Client: What kind of surface does this minibinder cover?

Consultant: A stretch of loops, helices and strands on the HIT family protein of Leucobacter allii, rich in aromatic and aliphatic side chains, with backbone groups available for hydrogen bonding.

Client: Here is the target: MQRLWVPHRMVYVADHHQPDRTDCPFCAAPARTDEDALIVARGAHSYVLLNLFPYNNGHMLVCPYRHISGYDEASAEEVAEIGALTQTAMRVAREVMGCHGFNLGMNQGEIAGAGIAAHLHQHIVPRWASDANFFPIIAKTKAMPQLLGDVREAIAAAWPVDPGPGVQRPTGGARA

And the 64-residue starting binder: SEEEERELRKLLSKVGDEELSELFMEVYKDGVLSFEEVKELINHYIWYGGSVDYAIEFLKEKLQ

This is the structural model for those sequences.
């Protein structure tokens, strides 16, 4: 009778969205210090961090705090903030590192071959005209984790101080 | 230790690169990184998506 009718598929999609994800590093990262998690900025709905295994120097990830697997599951507030944080990350990356361009892409859905629902995140990969040498140069250094820490600090330091949605300039005084 | 190795092998089945998988297991078996440290790195690779070449060189540096 109702072989095509919908309810089973909706339930199946919801199962990809598990509420307790102790094994998800994106869910866990906000509880760590910015230095330990390589976080460069925290928004109301999403945050920005460096990839531990970057494709290029300054490879950043923007992701919501909620564990959702698809961009179509994001709220309007999450979508707007991910977009704004991506724009800010690009501006800061150009300022700090002098990159010439970017590759942007979103990981969503399922981790390939794993049966595990991904935690939605936006990749921001800085590019230079001759960046084919990036990984050979980094691989020859003795302090790859220290380099990531230094990059995090530089990006975090350059990140604009913005009061967030409904921007009203605060009293501009020193705040403790 | 034997339970830890079994758990790591289950995670490593999701890595998708044989050389990288072997390096993760090697840093654990050689005692260079603890079980929790290796597990965290494997999870970061699987979840974040990243450069297999960077990960290989990162682990090779740890083994030196």
């Amino acid at each position: 009778m109702q072989r095509l009718w919908v309810p089973h598929r909706m339930v199946y999609v919801a199962d990809h969205h598990q509420p307790d994800r102790t094994d998800c590093p994106f869910c866990a990262a906000p509880a760590r210090t910015d230095e330990d998690a390589l976080i460069v900025a925290r928004g109301a709905h999403s945050y920005v961090l460096l990839n531990l295994f970057p494709y290029n120097n300054g490879h950043m990830l923007v992701c919501p705090y909620r564990h959702i697997s698809g961009y179509d599951e994001a709220s309007a507030e999450e979508v707007a903030e991910i977009g704004a944080l991506t724009q800010t990350a690009m501006r800061v990356a150009r300022e700090v590192m002098g990159c010439h361009g970017f590759n942007l892409g979103m990981n969503q859905g399922e981790i390939a071959g794993a049966g595990i629902a991904a935690h939605l995140h936006q990749h921001i990969v800085p590019r230079w005209a001759s960046d084919a040498n990036f990984f050979p140069i980094i691989a020859k250094t003795k302090a790859m984790p220290q380099l990531l820490g230094d990059v995090r600090e530089a990006i975090a330091a350059a990140w604009p101080v913005d009061p967030g949605p409904g921007v009203q300039r605060p009293t501009g005084g020193a705040r403790a | 230790s034997e339970e830890e190795e079994r758990e790591l092998r289950k995670l490593l089945s999701k890595v998708g690169d044989e050389e990288l998988s072997e390096l993760f297991m090697e840093v654990y078996k050689d005692g260079v990184l603890s079980f929790e440290e290796v597990k965290e790195l494997i999870n970061h690779y699987i979840w974040y998506g990243g450069s297999v070449d960077y990960a290989i060189e990162f682990l090779k540096e740890k083994l030196q």

Consultant: Every structure and binding change we discuss is a computational prediction, not an observation.

Client: Round one mutates the binder with Tyr45→Phe, Ile46→Val, Tyr48→Phe and Glu61→Thr. How is the thermodynamic favourability of binding affected?

Consultant: It is predicted to rise, making this the incumbent, the best design so far and the base for further mutations. In helix 3, Phe45 and Val46 still meet target Phe53 and Ile111, respectively. Phe48 loses target Asn51 but keeps Pro25, Phe26, Leu49, Leu61 and a backbone hydrogen bond to His121. Thr61 gives up the glutamate's contacts, so the gain has no obvious structural explanation.

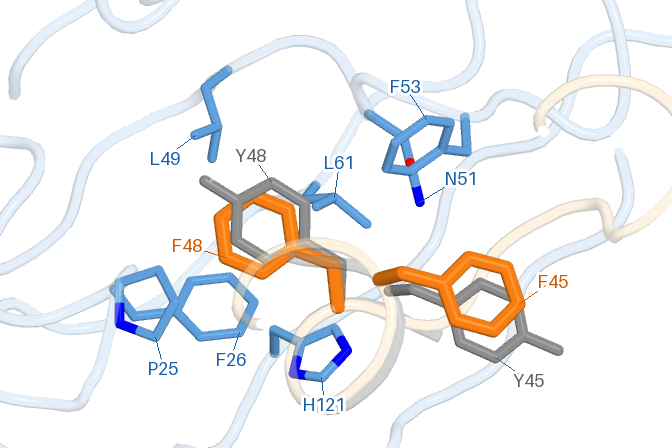
Binder Tyr48→Phe and Tyr45→Phe near target Phe26, Phe53 and His121, with old side chains gray, new ones orange and target residues blue. In every panel, a dashed line is a polar contact in that particular model; only those that persist from model to model count as bonds in the text.

Client: Could Leu41→Val and Tyr54→His cost the binder some grip?

Consultant: Yes, the predicted grip loosens sharply, and no reliable bound arrangement emerges. Both original residues, from helices 3 and 4, rest against target Phe53. A shorter valine and a more polar histidine may cover that ring poorly.

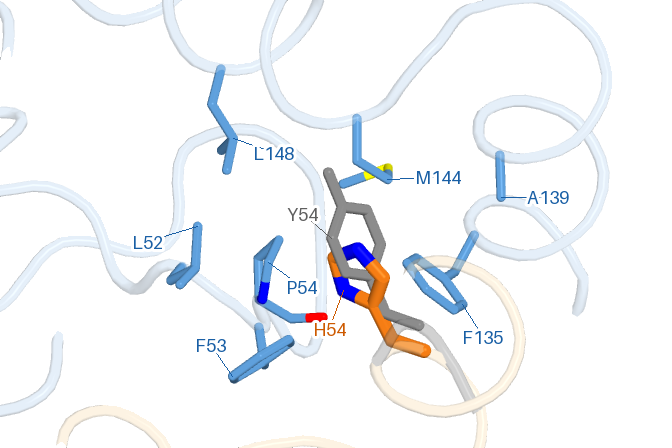
Binder Tyr54→His near target Phe53, Pro54 and Phe135.

Client: Are Trp47→Phe, Gly50→Ala and Glu57→Asn deleterious to binding?

Consultant: Severely so in the prediction, which cannot place the binder with confidence. Trp47 spans target Pro25, Ile111 and Ile116, while the backbone of loop residue Gly50 bonds to target Tyr55. A smaller ring might cover less, or alanine might strain the loop.

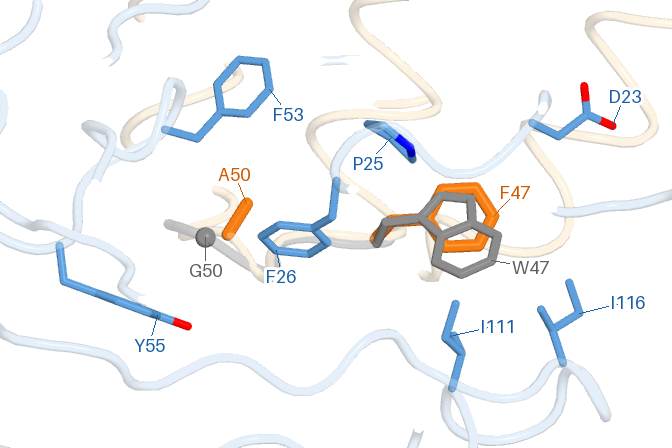
Binder Trp47→Phe and Gly50→Ala, overlaid on the incumbent's pose, near target Pro25, Tyr55 and Ile111.

Client: What do Leu41→Glu, Phe48→Tyr and Tyr54→Ile do to the favourability of binding?

Consultant: The computed favourability drops steeply, and the docking is uncertain. The starting binder accommodates Tyr48, so suspicion falls on the other mutations, which put a charge and remove a ring beside target Phe53.

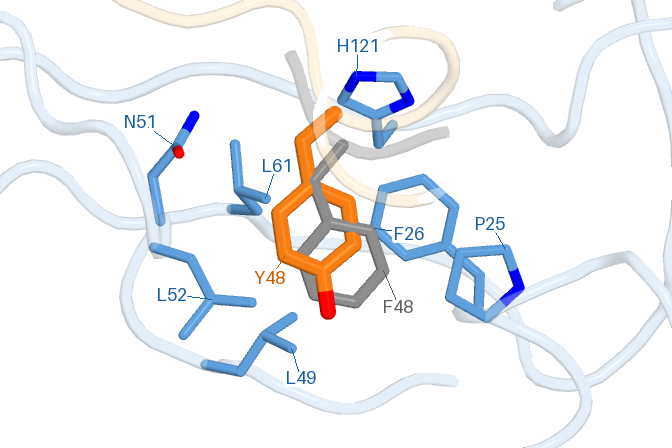
Binder Phe48→Tyr near target Phe26, Leu49 and Leu61.

Client: Might Glu40→Asn, Phe45→Gly, Phe48→Leu and Gly49→Ala loosen the grip?

Consultant: Yes, the modelled grip is far weaker, with no dependable complex. The mutations remove the charge that pairs with target Arg32 and a ring lying on target Phe53. Glycine may also destabilise helix 3, but these effects cannot be separated.

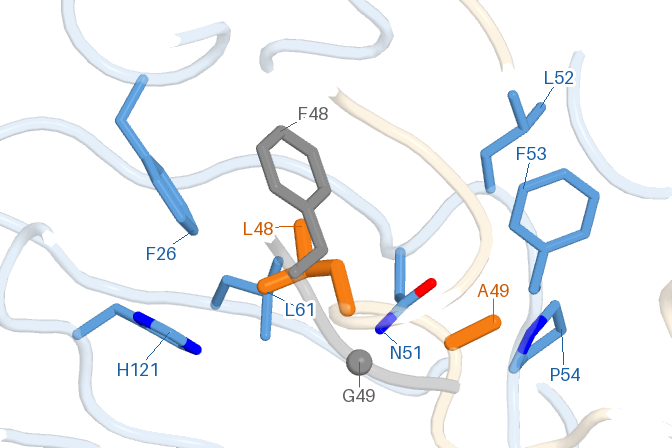
Binder Phe48→Leu and Gly49→Ala, overlaid on the incumbent's pose, near target Phe26, Asn51 and His121.

Client: Do His44→Ser, Trp47→Met, Phe48→His and Tyr54→Phe harm binding?

Consultant: Yes, the predicted harm is large. Ser44 only grazes the target, and Met47 loses tryptophan's reach to target Asp23, Ile111 and Ile116. The binder's backbone bonds to target His121 and Asn51 also disappear. New contacts from His48 and Phe54 apparently cannot compensate.

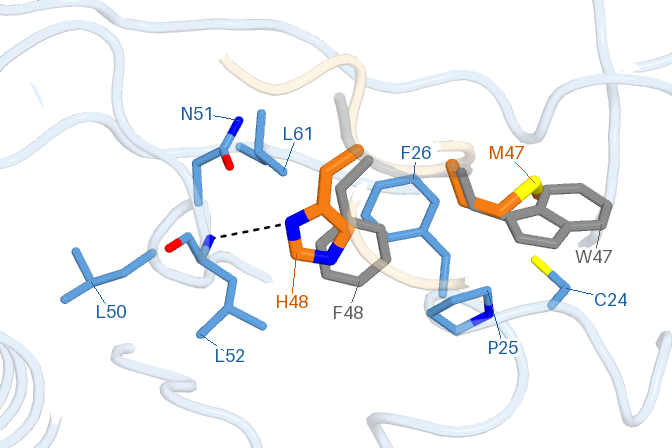
Binder Trp47→Met and Phe48→His near target Pro25, Phe26 and Leu52.

Client: How favourable is binding with Phe24→Ile, Glu40→Gln and Phe48→Asp?

Consultant: Far less, by prediction, and the binder's placement is unresolved. Aspartate would bring a charge among target Phe26, Leu49 and Leu61, probably at a high cost. Binder Phe24, in helix 2, has no stable target contact, so any effect there may be on folding.

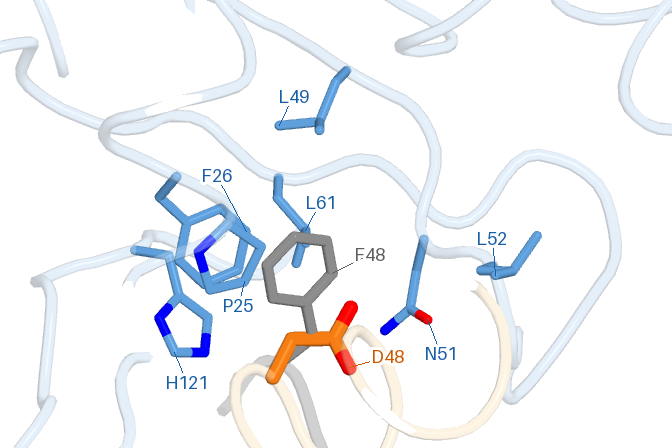
Binder Phe48→Asp near target Phe26, Leu49 and Leu61.

Client: Could Glu40→Phe, Leu41→Thr, Phe45→Met and Glu57→Gln weaken the hold?

Consultant: Yes, the expected hold weakens greatly, leaving no trustworthy geometry. Phe40 cannot form the salt bridge to target Arg32, and replacing Leu41 and Phe45 plausibly disturbs the packing around target Phe53.

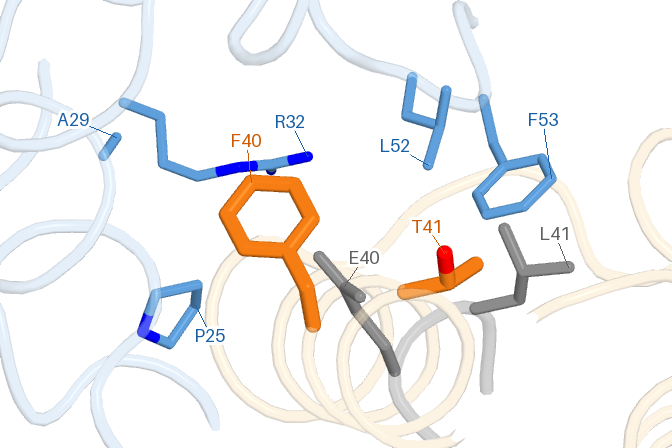
Binder Glu40→Phe and Leu41→Thr near target Arg32, Leu52 and Phe53.

Client: Are Phe24→Ser, Glu40→Leu and Ala55→Gly detrimental?

Consultant: Yes, strongly, according to a prediction that settles on no clear complex. Leucine offers target Arg32 no polar partner, and glycine removes the methyl touching target Phe53. Ser24 and Gly55 could also weaken the binder's fold.

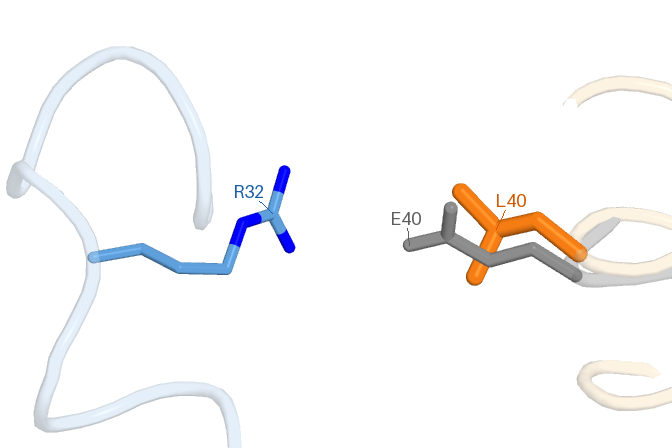
Binder Glu40→Leu near target Arg32.

Client: How does favourability respond to Glu40→Tyr, His44→Thr and Trp47→Tyr?

Consultant: The predicted favourability goes up, and this becomes the incumbent. Tyr40 replaces the salt bridge by both lying against target Arg32 and hydrogen bonding to it. Thr44 touches target Pro25 and Phe53 as well as Leu52. Tyr47 loses the bond to target Asp23 but keeps Ile111 and Ile116 and adds Phe26. Helix 3 may fit better overall, though no single mutation can claim the gain.

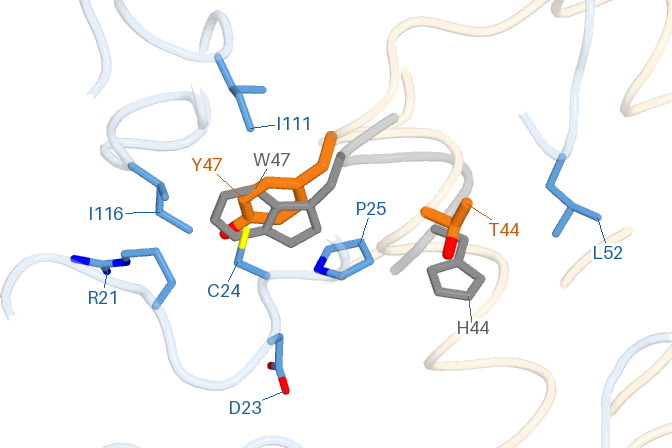
Binder Trp47→Tyr and His44→Thr near target Pro25, Leu52 and Ile111.

Client: Is Asn43→Leu with Thr61→Glu deleterious?

Consultant: No, the pair is predicted to be advantageous, and both join the incumbent. Leu43 meets target Asp23 and Pro25 as asparagine does, perhaps suiting the nonpolar proline better. The restored Glu61 reaches target Lys142 and bonds to the backbone of Ala143, whereas threonine merely brushes Ala139. Nearby in helix 4, binder Asp53 and Glu57 gain contact with target Phe135.

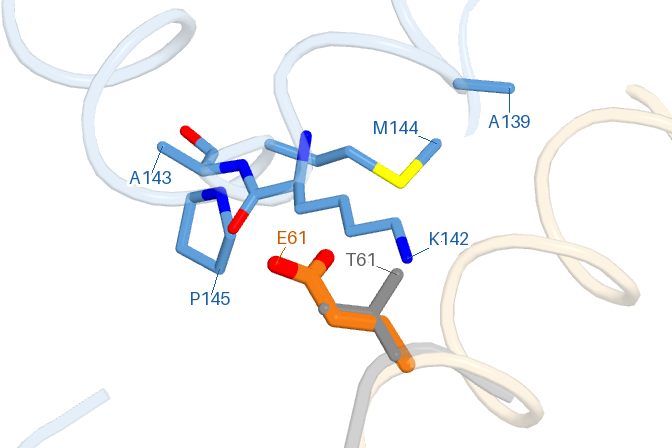
Binder Thr61→Glu near target Ala139, Lys142 and Ala143.

Client: Could Glu37→Trp and Gln64→Tyr cost some grip?

Consultant: Yes, the computed grip loosens. Neither new ring finds a lasting partner on the target, and Gln64 has only a glancing touch on target Lys142 to lose. The contacts do not explain the decline.

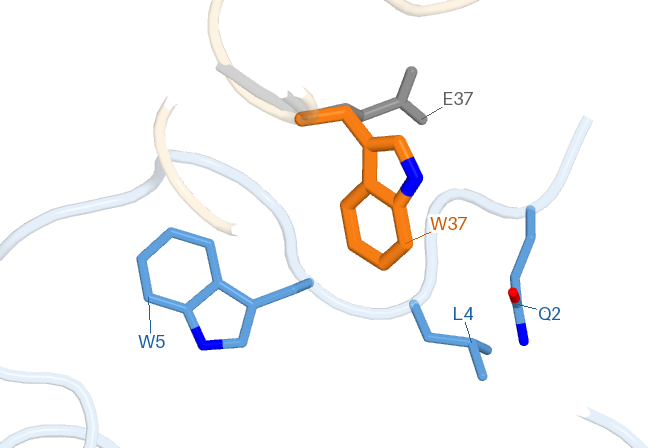
Binder Glu37→Trp with target Gln2, Leu4 and Trp5.

Client: What happens to favourability with Tyr40→Ile, Tyr47→Trp, Phe48→Arg and Asp53→Glu?

Consultant: It falls a long way in the prediction, with no convincing placement. Isoleucine cannot keep tyrosine's hydrogen bond to target Arg32, and Arg48 would push a bulky charge into a largely nonpolar site. Trp47 is less suspect, since earlier incumbents carry it.

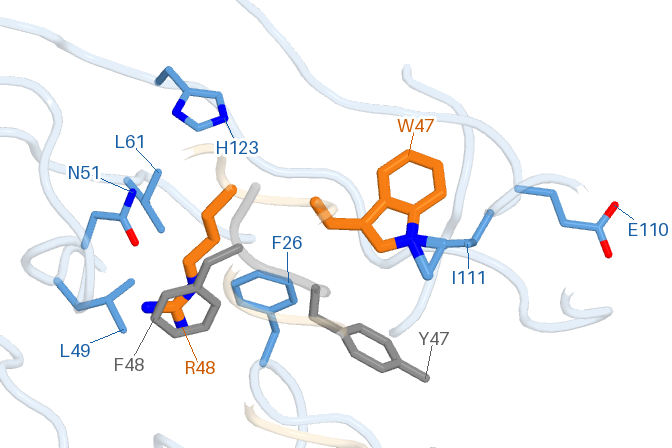
Binder Tyr47→Trp and Phe48→Arg near target Phe26, Leu61 and Ile111.

Client: Do Glu2→Arg and Asp53→Glu hurt binding?

Consultant: No, they are predicted to be about neutral, so the incumbent stays. Position 2, in helix 1, does not engage the target with either residue. Glu53 lets go of target Phe135, suggesting that this contact matters little.

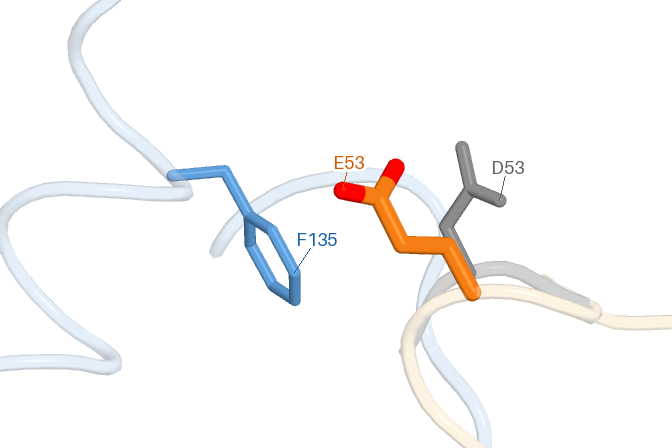
Binder Asp53→Glu near target Phe135.

Client: Might Tyr40→Met, Asp53→Ile, Tyr54→Ile and Ala55→Phe reduce the grip?

Consultant: Yes, the modelled grip drops drastically, and the bound structure is doubtful. The mutations remove Tyr40's bond to target Arg32 and Tyr54's ring, which spans target Phe53, Pro54, Ile138 and Met144. Phenylalanine may also be too large for alanine's place against target Phe53.

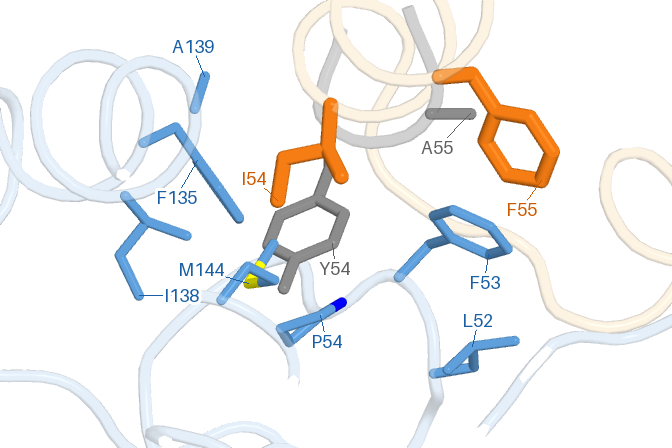
Binder Tyr54→Ile and Ala55→Phe near target Phe53, Pro54 and Met144.

Client: How do Phe48→Ser and Phe58→Met affect favourability?

Consultant: It is predicted to be essentially unaffected, and the incumbent stands. Ser48 sheds the ring's packing, but keeps the backbone bond to target His121 and adds one to His123. Met58 retains target Phe53 while losing Pro145. Hydrogen bonding may offset the lost packing, so a ring at binder position 48 appears dispensable here.

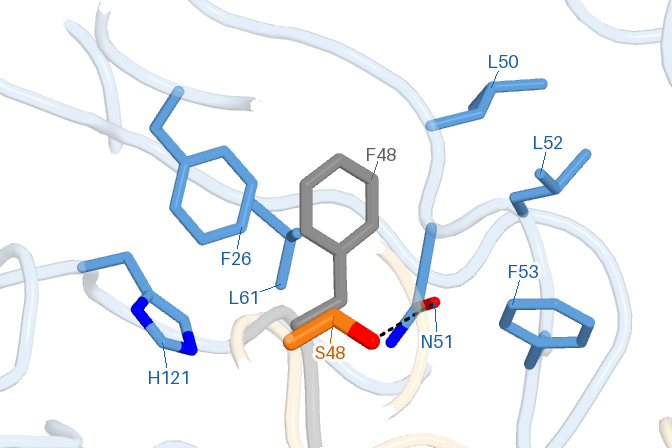
Binder Phe48→Ser near target Phe26, Leu61 and His121.

Client: Which design is best overall?

Consultant: The one from round eleven, predicted to bind far better than the start. It carries Glu40→Tyr, Asn43→Leu, His44→Thr, Tyr45→Phe, Ile46→Val, Trp47→Tyr and Tyr48→Phe, with Glu61 restored.

Its sequence: SEEEERELRKLLSKVGDEELSELFMEVYKDGVLSFEEVKYLILTFVYFGGSVDYAIEFLKEKLQ

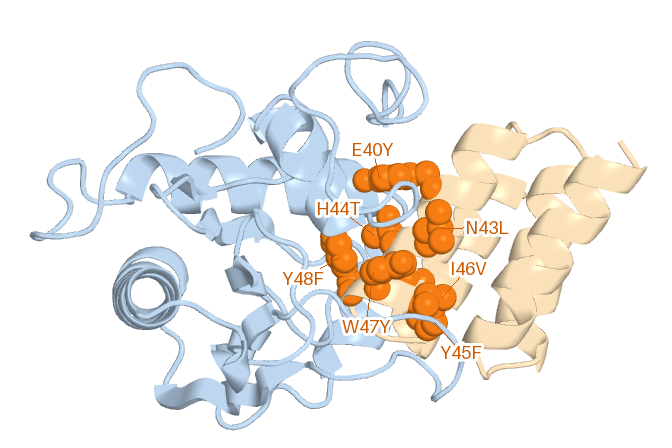
The final complex, with the target pale blue, the binder pale orange and side chains that differ from the start as orange spheres.

Client: What does this target want from a binder?

Consultant: The predictions favour nonpolar cover around target Phe53, supplied by binder Thr44, Phe45, Tyr54, Ala55 and Phe58. Along helix 3, they favour tyrosine at 40 for target Arg32, leucine at 43 for target Pro25, and tyrosine or tryptophan at 47 reaching target Ile111 and Ile116. Position 48 accepts phenylalanine, tyrosine or serine in designs that keep its backbone bond to target His121. The favoured design also bonds to the target through the backbone of Gly50 and Ser51, and through Glu61.

They disfavour charge at binder position 48, replacing Leu41, Tyr54, Ala55 or the loop glycines, and adding aromatics that find no partner. Each of those warnings is an inference from mutations made in combination.